The target is an excisionase family DNA binding domain-containing protein from Eubacteriales.

Target sequence: MDCKEIREMYKLMFAEYPDIVTVKDLQTMLGISRHAAYDLLGEGEISCIRLGNAYKIPKINVINYVLKSPCGQTRVSA

Starting nanobody, numbered sequentially along the chain: EVQLVESGGGVVQPGGSLRLSCAASGFTSIIIFMYWYRQAAGIERELIASISNGGGANYVDSVKGRFTISRDNSENTMYLQMNSLRAEDTGLYYCTALARREISSRSFSFNFYWGQGTLVTVSS

The predicted pose of the binder on its target:
């Protein structure tokens, strides 16, 4: 999949979520545990703003994390 | 490894309906998004619909109101109900999936998988 196709996908990716998402939204978006979500945020893998006990996570940062995963890349399979 | 197999394509008259299926197998990864793309001869692939793991569905304007994407998590299958078909809907329809695999306790890999495509022909 080329970068142009990824950009078109961007418009529909997670469209049901608001521009700023919660930790619970992040868990559902990526299919990960609460512990894993906090690890990603705490290590700065996904940039966010922490306001008291709440995390304010820009949806764009979640999408960028998915498209630029440190260990993954787009692959074509059978 | 995730494999995607599309079915349900065929020849149909304008105004007709078809239901496409996309069966996913290889459950070593969690599928977080599924998509339908189509490609007419001589043009670039276009994304037409998406559905999240939570069931949220989204459509491009050209198919909105005519196509319905749905997902059966118990069967790990996605469907595209296509109604009021038009000649411009003719093309090869691809199922795609964004899958997540855990590399370590704090690291994930995200990969896109593509099916082979199923041909839809709308002609009078």
């Amino acid at each position: 999949m080329d970068c142009k196709e990824i950009r078109e996908m961007y418009k529909l990716m997670f469209a049901e979520y608001p521009d700023i998402v919660t930790v619970k939204d992040l868990q559902t978006m990526l299919g990960i545990s609460r512990h894993a979500a906090y690890d990603l945020l705490g290590e700065g893998e996904i940039s966010c703003i922490r306001l008291g006990n709440a995390y304010k996570i820009p949806k764009i940062n979640v999408i960028n994390y998915v498209l630029k995963s440190p260990c993954g890349q787009t692959r074509v399979s059978a | 490894e995730v494999q995607l197999v599309e079915s349900g394509g065929g020849v149909v008259q304008p105004g007709g309906s078809l239901r496409l299926s996309c069966a996913a197998s290889g459950f070593t990864s969690i599928i977080i998004f599924m998509y339908w793309y189509r490609q007419a001869a001589g043009i670039e692939r276009e994304l037409i619909a998406s559905i999240s793991n939570g069931g949220g569905a989204n459509y491009v304007d050209s198919v909105k109101g005519r196509f319905t994407i749905s997902r059966d998590n118990s069967e790990n299958t996605m469907y595209l109900q296509m109604n009021s078909l038009r000649a411009e809907d003719t093309g090869l329809y691809y199922c795609t999936a964004l899958a997540r695999r855990e590399i370590s306790s704090r690291s994930f890999s995200f990969n896109f998988y593509w099916g082979q495509g199923t041909l839809v022909t709308v002609s009078s």

All structures and binding outcomes here are computational predictions, and none has been measured.

Round 1 pairs N58F with S109L, which leaves the predicted interaction neither stronger nor weaker than that of the starting baseline. In CDR2, Asn58 rests against target Ala15 and hydrogen-bonds to Glu16, whereas Phe58 only lies against Glu16. In CDR3, Leu109 just reaches target Lys68. The pose shifts, and binder Tyr35, Arg45 and Ser52 lose their links to target Met9, Glu5 and Glu16, respectively. Neither replacement is kept.

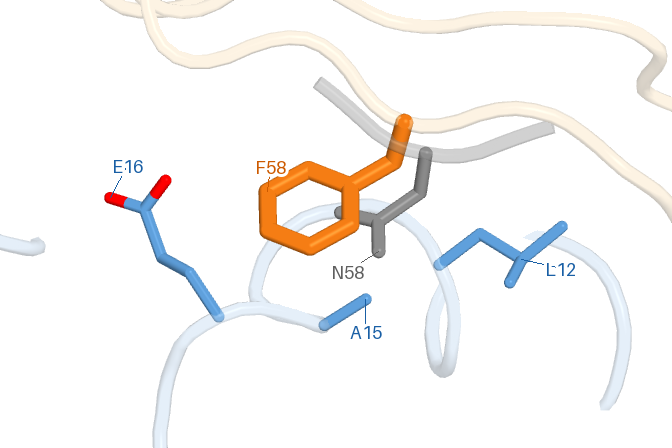
N58F near target Leu12, Ala15 and Glu16, with the old side chain gray, the new one orange and target residues blue. In every panel, a dashed line is a polar contact in that particular model; some don't hold up in repeat predictions, and the text doesn't count them.

In round 2, predicted affinity for the F33L variant goes up. Leucine at this CDR1 position meets target Met13 and Phe14, as the ring does. Binder Ser50 gains a hydrogen bond to the target's Leu12 backbone, while Leu47 and Trp114 lose contact with target Met9 and Met1. A smaller, more flexible hydrophobe may fit this nonpolar patch better. F33L joins the baseline.

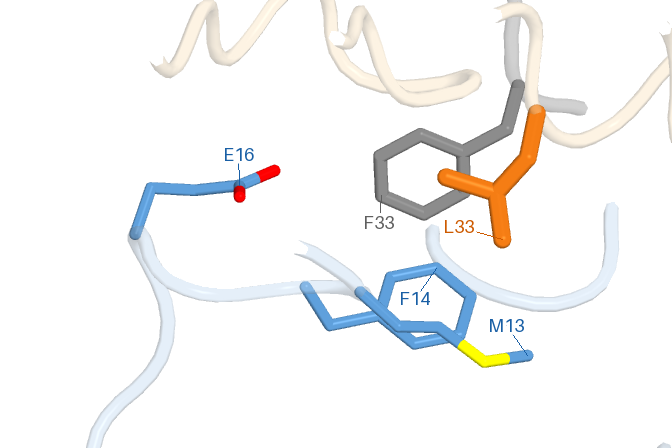
F33L beside target Met13, Phe14 and Glu16.

The predicted binding verdict for round 3, L98D with F108A, is much worsened. In the baseline CDR3, Leu98 sits against target Val66, and Phe108 covers target Ile32, Ala36 and Leu40. The variant cannot be placed reliably, so its contacts are unknown. Burying a charge and removing a large ring could each be costly, but their effects cannot be separated. Both are dropped.

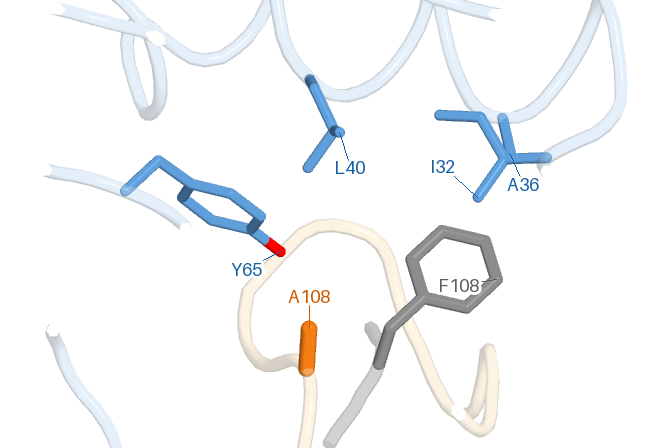
F108A with target Ile32, Ala36, Leu40 and Tyr65.

Round 4 makes the replacement F108Y, and the expected outcome for binding is no change. Tyr108 retains target Ile32, gives up Ala36 and Leu40, and forms a backbone hydrogen bond with target Lys68. Binder Asn58 also picks up target Leu12. Gains and losses may balance, and the baseline keeps Phe108.

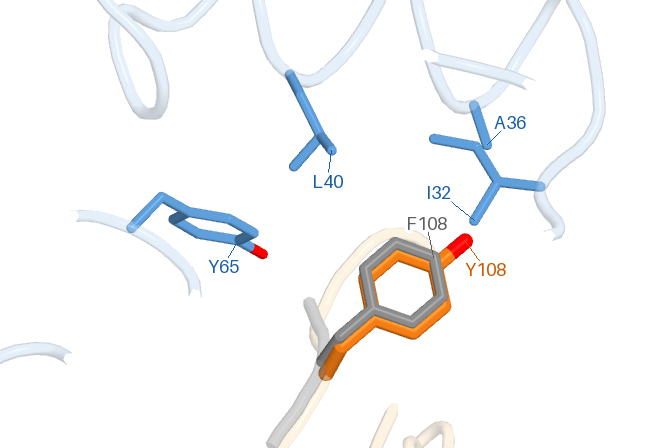
F108Y among target Ile32, Ala36, Leu40 and Tyr65.

The takeaway for N53L in round 5 is that modelled binding improves. This CDR2 position trades a hydrogen bond to the target's Thr28 backbone for glancing contact with Thr28, Leu30 and Gly31. Binder Asn58 and Trp114 gain target Leu12 and Met1, while Arg106 loses its salt bridge to target Glu43. Leucine may be easier to shield from water than an amide, though the contacts offer no clear explanation. N53L is carried forward.

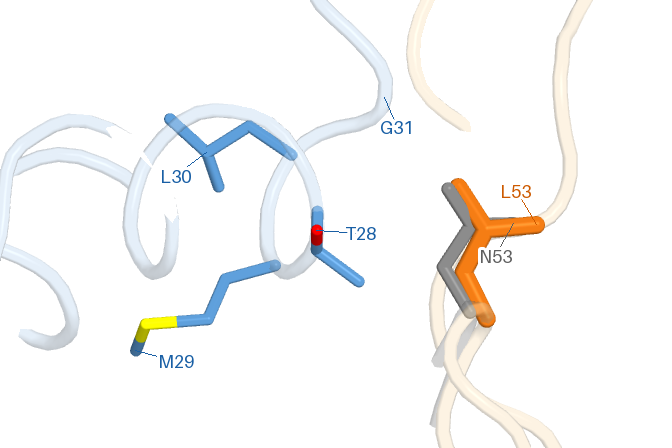
N53L beside target Thr28, Met29, Leu30 and Gly31.

Compared with this baseline, the round 6 binder carrying F108Y shows no change in predicted affinity. Either ring lies against target Ile32 and Leu40, so the added hydroxyl seems to contribute little. The replacement is not kept.

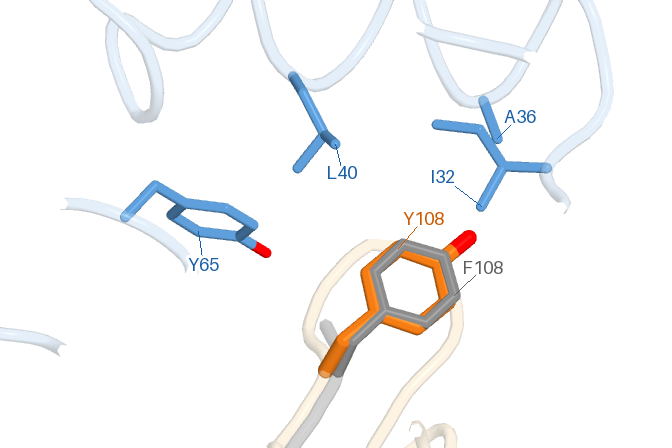
F108Y facing target Ile32, Ala36, Leu40 and Tyr65.

In round 7, N58G makes the computed interaction neither stronger nor weaker. Glycine only brushes target Leu12 and Ala15, where asparagine sits snugly, and lacks its hydrogen bond to Glu16. Binder Ser52 also loses target Phe14. The Asn58 side chain thus appears dispensable despite its contacts. The baseline stands.

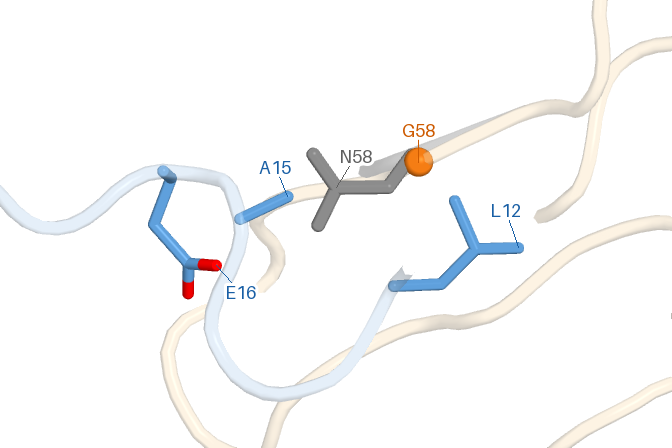
N58G near target Leu12, Ala15 and Glu16.

Predicted affinity for the I32M variant of round 8 goes down. Both side chains at this CDR1 position contact target Leu30. Binder Arg106 regains its salt bridge to target Glu43, but Glu44 loses its own to target Lys4, and binder Ser52 and Phe112 part from target Phe14 and Met1. Branched isoleucine may seat the binder better than flexible methionine, and it stays.

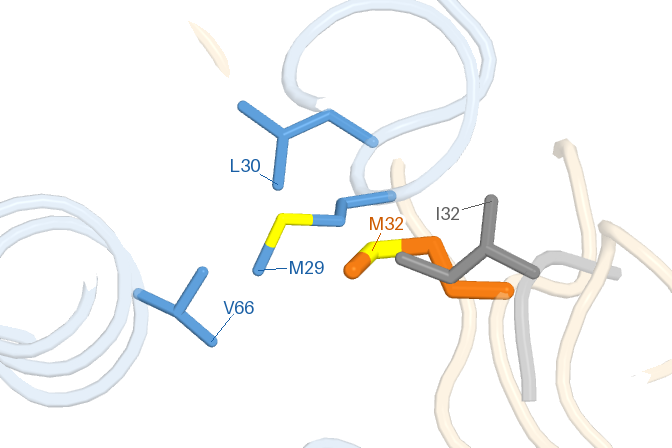
I32M with target Met29, Leu30 and Val66.

For round 9, N58G together with F108Y, the predicted binding verdict is steady. Gly58 again loosens contact with target Leu12 and Ala15 and forfeits the Glu16 hydrogen bond, while Tyr108 preserves contact with target Ile32 and Leu40. Binder Arg106 gains target Glu43, and Ser52 loses target Phe14. Replacements that are neutral separately remain so together, and neither is adopted.

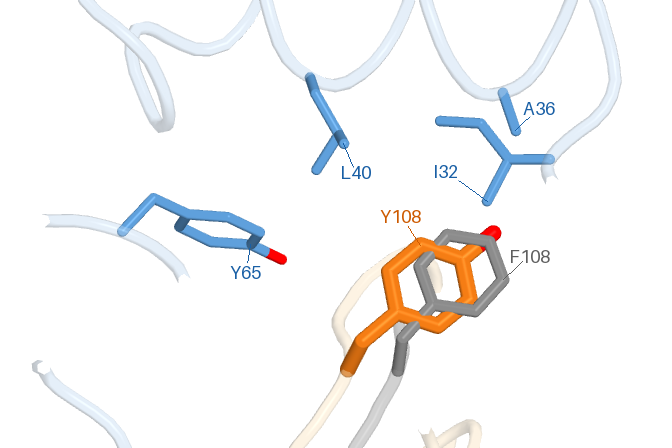
F108Y against target Ile32, Ala36, Leu40 and Tyr65.

Round 10 introduces Y59F, and the computed outcome for binding is no change. With or without its hydroxyl, this CDR2 ring only grazes target Leu12, suggesting a peripheral role. Tyr59 remains.

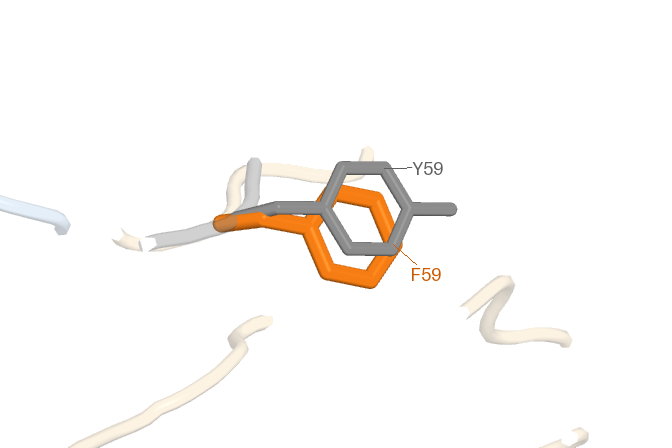
Y59F, with no target residue close enough to be drawn.

The takeaway for I30V in round 11 is that predicted binding holds steady. Shortening this CDR1 side chain removes a faint contact with target Gly31. Framework residues Leu47 and Trp114 gain target Glu8 and Glu5, with no evident net benefit. The baseline keeps Ile30.

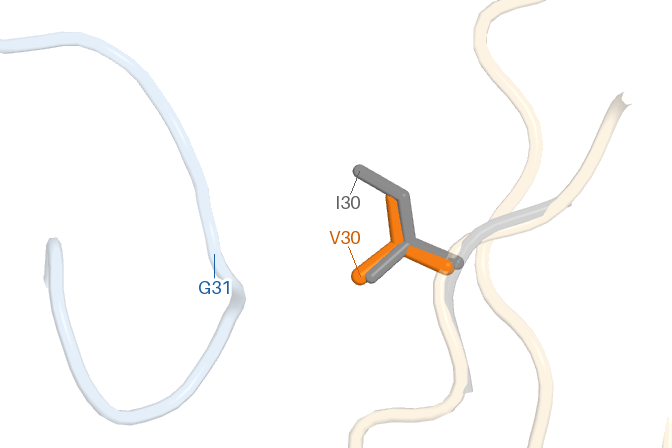
I30V near target Gly31.

Against the baseline, the round 12 binder carrying R106I shows no change in expected affinity. In CDR3, Arg106 both leans on target Asp39 and forms a salt bridge with it, and isoleucine keeps only the packing. The charge pairing may be worth little, as is common where water competes for it. Arg106 stays.

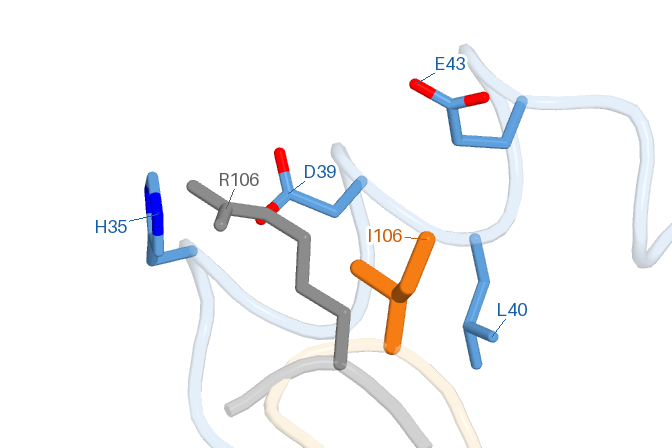
R106I beside target His35, Asp39, Leu40 and Glu43.

In round 13, S29E plus F108Y makes the predicted interaction stronger. Neither serine nor glutamate at CDR1 position 29 has a lasting target contact, and Tyr108 meets target Ile32 and Leu40 just as Phe108 does. Binder Arg106 regains its salt bridge to target Glu43, but that also happens without benefit in round 9. Since F108Y alone is neutral on this baseline, the gain appears to need S29E, alone or in concert with the tyrosine. The contacts do not explain it. Both replacements enter the baseline.

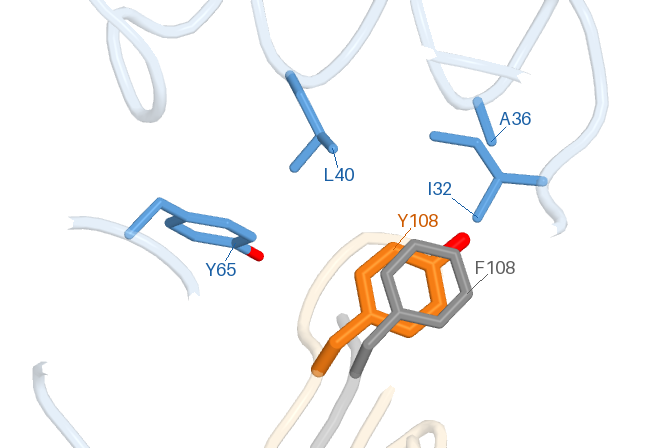
F108Y alongside target Ile32, Ala36, Leu40 and Tyr65.

In round 14, predicted affinity for the variant with R101K and R106S stays the same. CDR3 position 101 has no stable target contact either way. Ser106 gives up the salt bridges to target Asp39 and Glu43, instead touching Ala36 and Asp39 and hydrogen-bonding to the latter. Positive charge at 106 again looks optional. Neither replacement is retained.

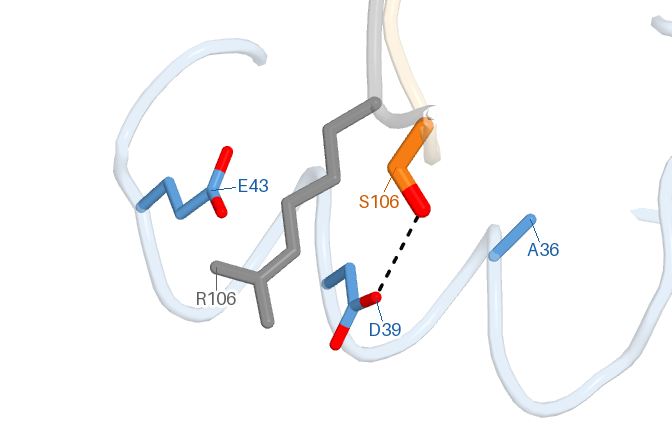
R106S with target Ala36, Asp39 and Glu43.

For round 15, Y35V with N58R, the modelled binding verdict is worsened. Val35 in CDR1 still reaches target Met9, and Arg58 keeps target Leu12 and Ala15 but not the Glu16 hydrogen bond. Binder Leu33 exchanges target Phe14 for Met9, while Ser50 and Trp114 lose target Leu12 and Met1. Glycine at 58 sheds the same hydrogen bond harmlessly, so the missing ring at 35 or arginine's bulk and charge are likelier causes. Both are discarded.

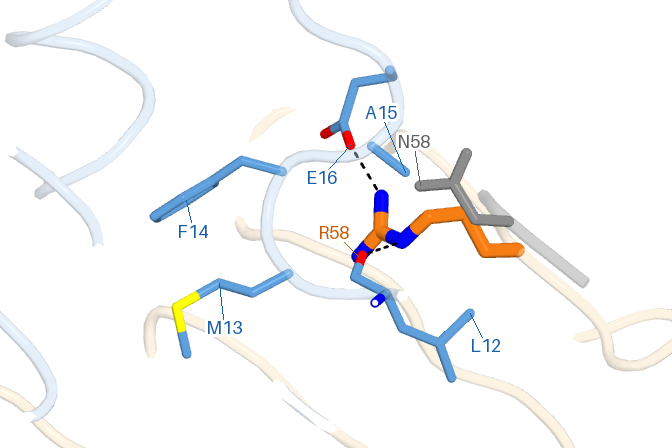
N58R near target Leu12, Met13, Phe14, Ala15 and Glu16.

Round 16 brings G56N, and the predicted outcome for binding is a decline. Either residue at this CDR2 position only skims target Glu16, but its neighbours change. Binder Ser52 loses its hydrogen bond to Glu16, Ser50 and Asn58 come away from target Leu12, and Asn58 settles against Glu16. Glycine may allow a loop shape that a side chain disturbs. Gly56 is kept.

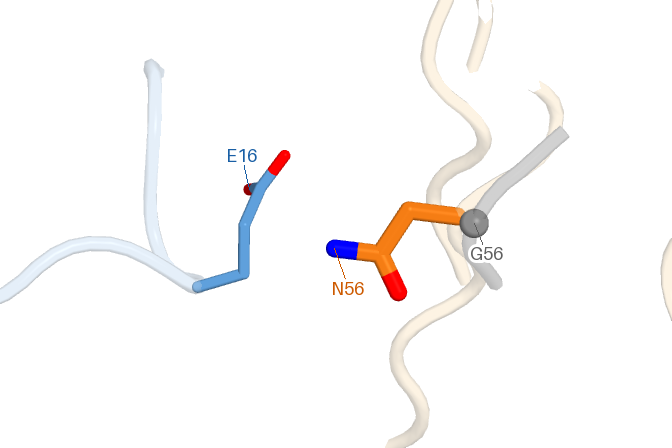
G56N near target Glu16, with the old binder laid onto the new pose.

The takeaway for I30P in round 17 is that computed binding holds steady. Proline, like isoleucine, makes only slight contact with target Gly31, and binder Asn58 adds a hydrogen bond to the target's Leu12 backbone. As with valine, position 30 seems tolerant. The baseline is unchanged.

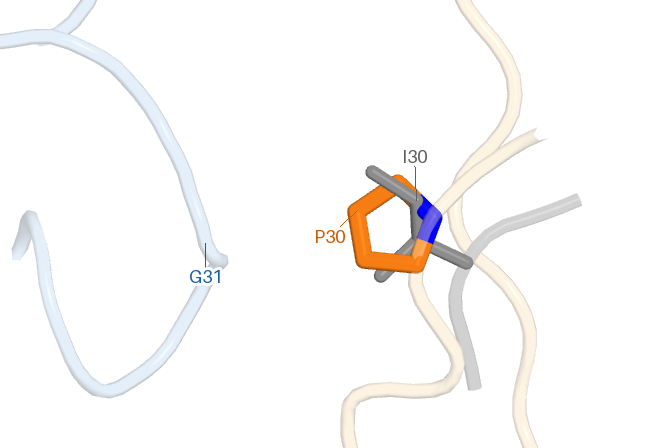
I30P beside target Gly31.

Compared with the baseline, the round 18 binder carrying F112V shows a gain in predicted affinity. In CDR3, Phe112 contacts target Met1, Met9 and Leu67, whereas Val112 nestles against Ile6, Met9 and Pro70. Binder Arg45 adds packing against target Glu5, and Asn58 hydrogen-bonds to the target's Leu12 backbone. The compact side chain may let this hydrophobic region fit together more closely. F112V is adopted.

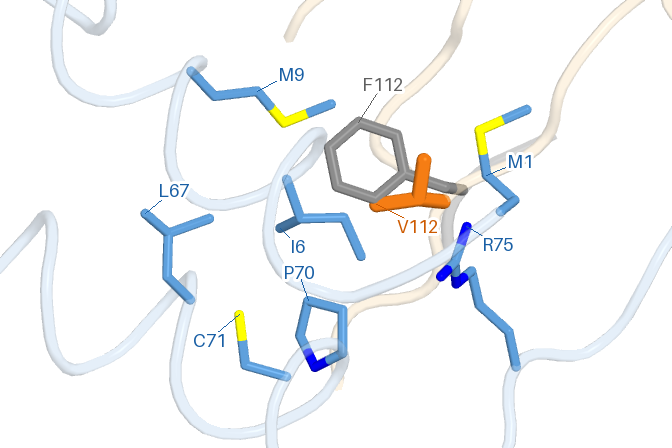
F112V among target Met1, Ile6, Met9, Leu67 and Pro70.

In round 19, N58G leaves the predicted interaction neither stronger nor weaker. Glycine loses the hydrogen bonds to target Leu12 and Glu16 and scarcely reaches Leu12 and Ala15, and binder Ser52 loses target Phe14. In possible compensation, binder Ser50 bonds to the Leu12 backbone and Leu47 gains target Met9. Asn58 stays.

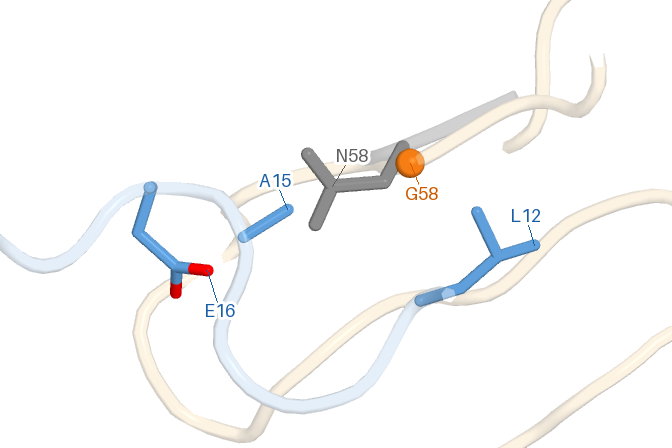
N58G alongside target Leu12, Ala15 and Glu16.

The best design carries S29E, F33L, N53L, F108Y and F112V. It has a confidently modelled interface and is predicted to bind far better than the start.

Final sequence: EVQLVESGGGVVQPGGSLRLSCAASGFTEIIILMYWYRQAAGIERELIASISLGGGANYVDSVKGRFTISRDNSENTMYLQMNSLRAEDTGLYYCTALARREISSRSYSFNVYWGQGTLVTVSS

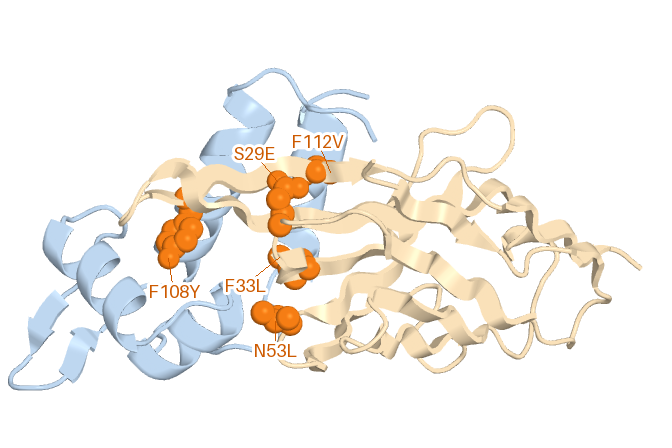
The final complex, with the target pale blue, the binder pale orange and side chains that differ from the start as orange spheres.

The predictions favor a largely hydrophobic binder surface on which fit matters more than bulk. They prefer leucine to phenylalanine at 33, against target Met13 and Phe14, and valine to phenylalanine at 112, against target Ile6, Met9 and Pro70. Near target Leu30, they favor isoleucine at 32 and leucine at 53. Binder Leu98 and Phe110 cover target Val66, and either phenylalanine or tyrosine at 108 suits target Ile32 and Leu40. Glu29 is favored alongside Tyr108, for reasons that remain unclear.

Polar contacts complete the modelled interface: binder Glu44 and Arg45 pair with target Lys4 and Glu5, Ser52 bonds to target Glu16, and Arg100 to the target backbone at Leu30 and Gly31, although none of these binder positions is varied. Positions 30, 58, 59 and 106 accept some replacements without gain or loss. The predictions argue against methionine at 32, asparagine in place of Gly56, Y35V combined with N58R, and above all a charge at 98 combined with loss of the ring at 108.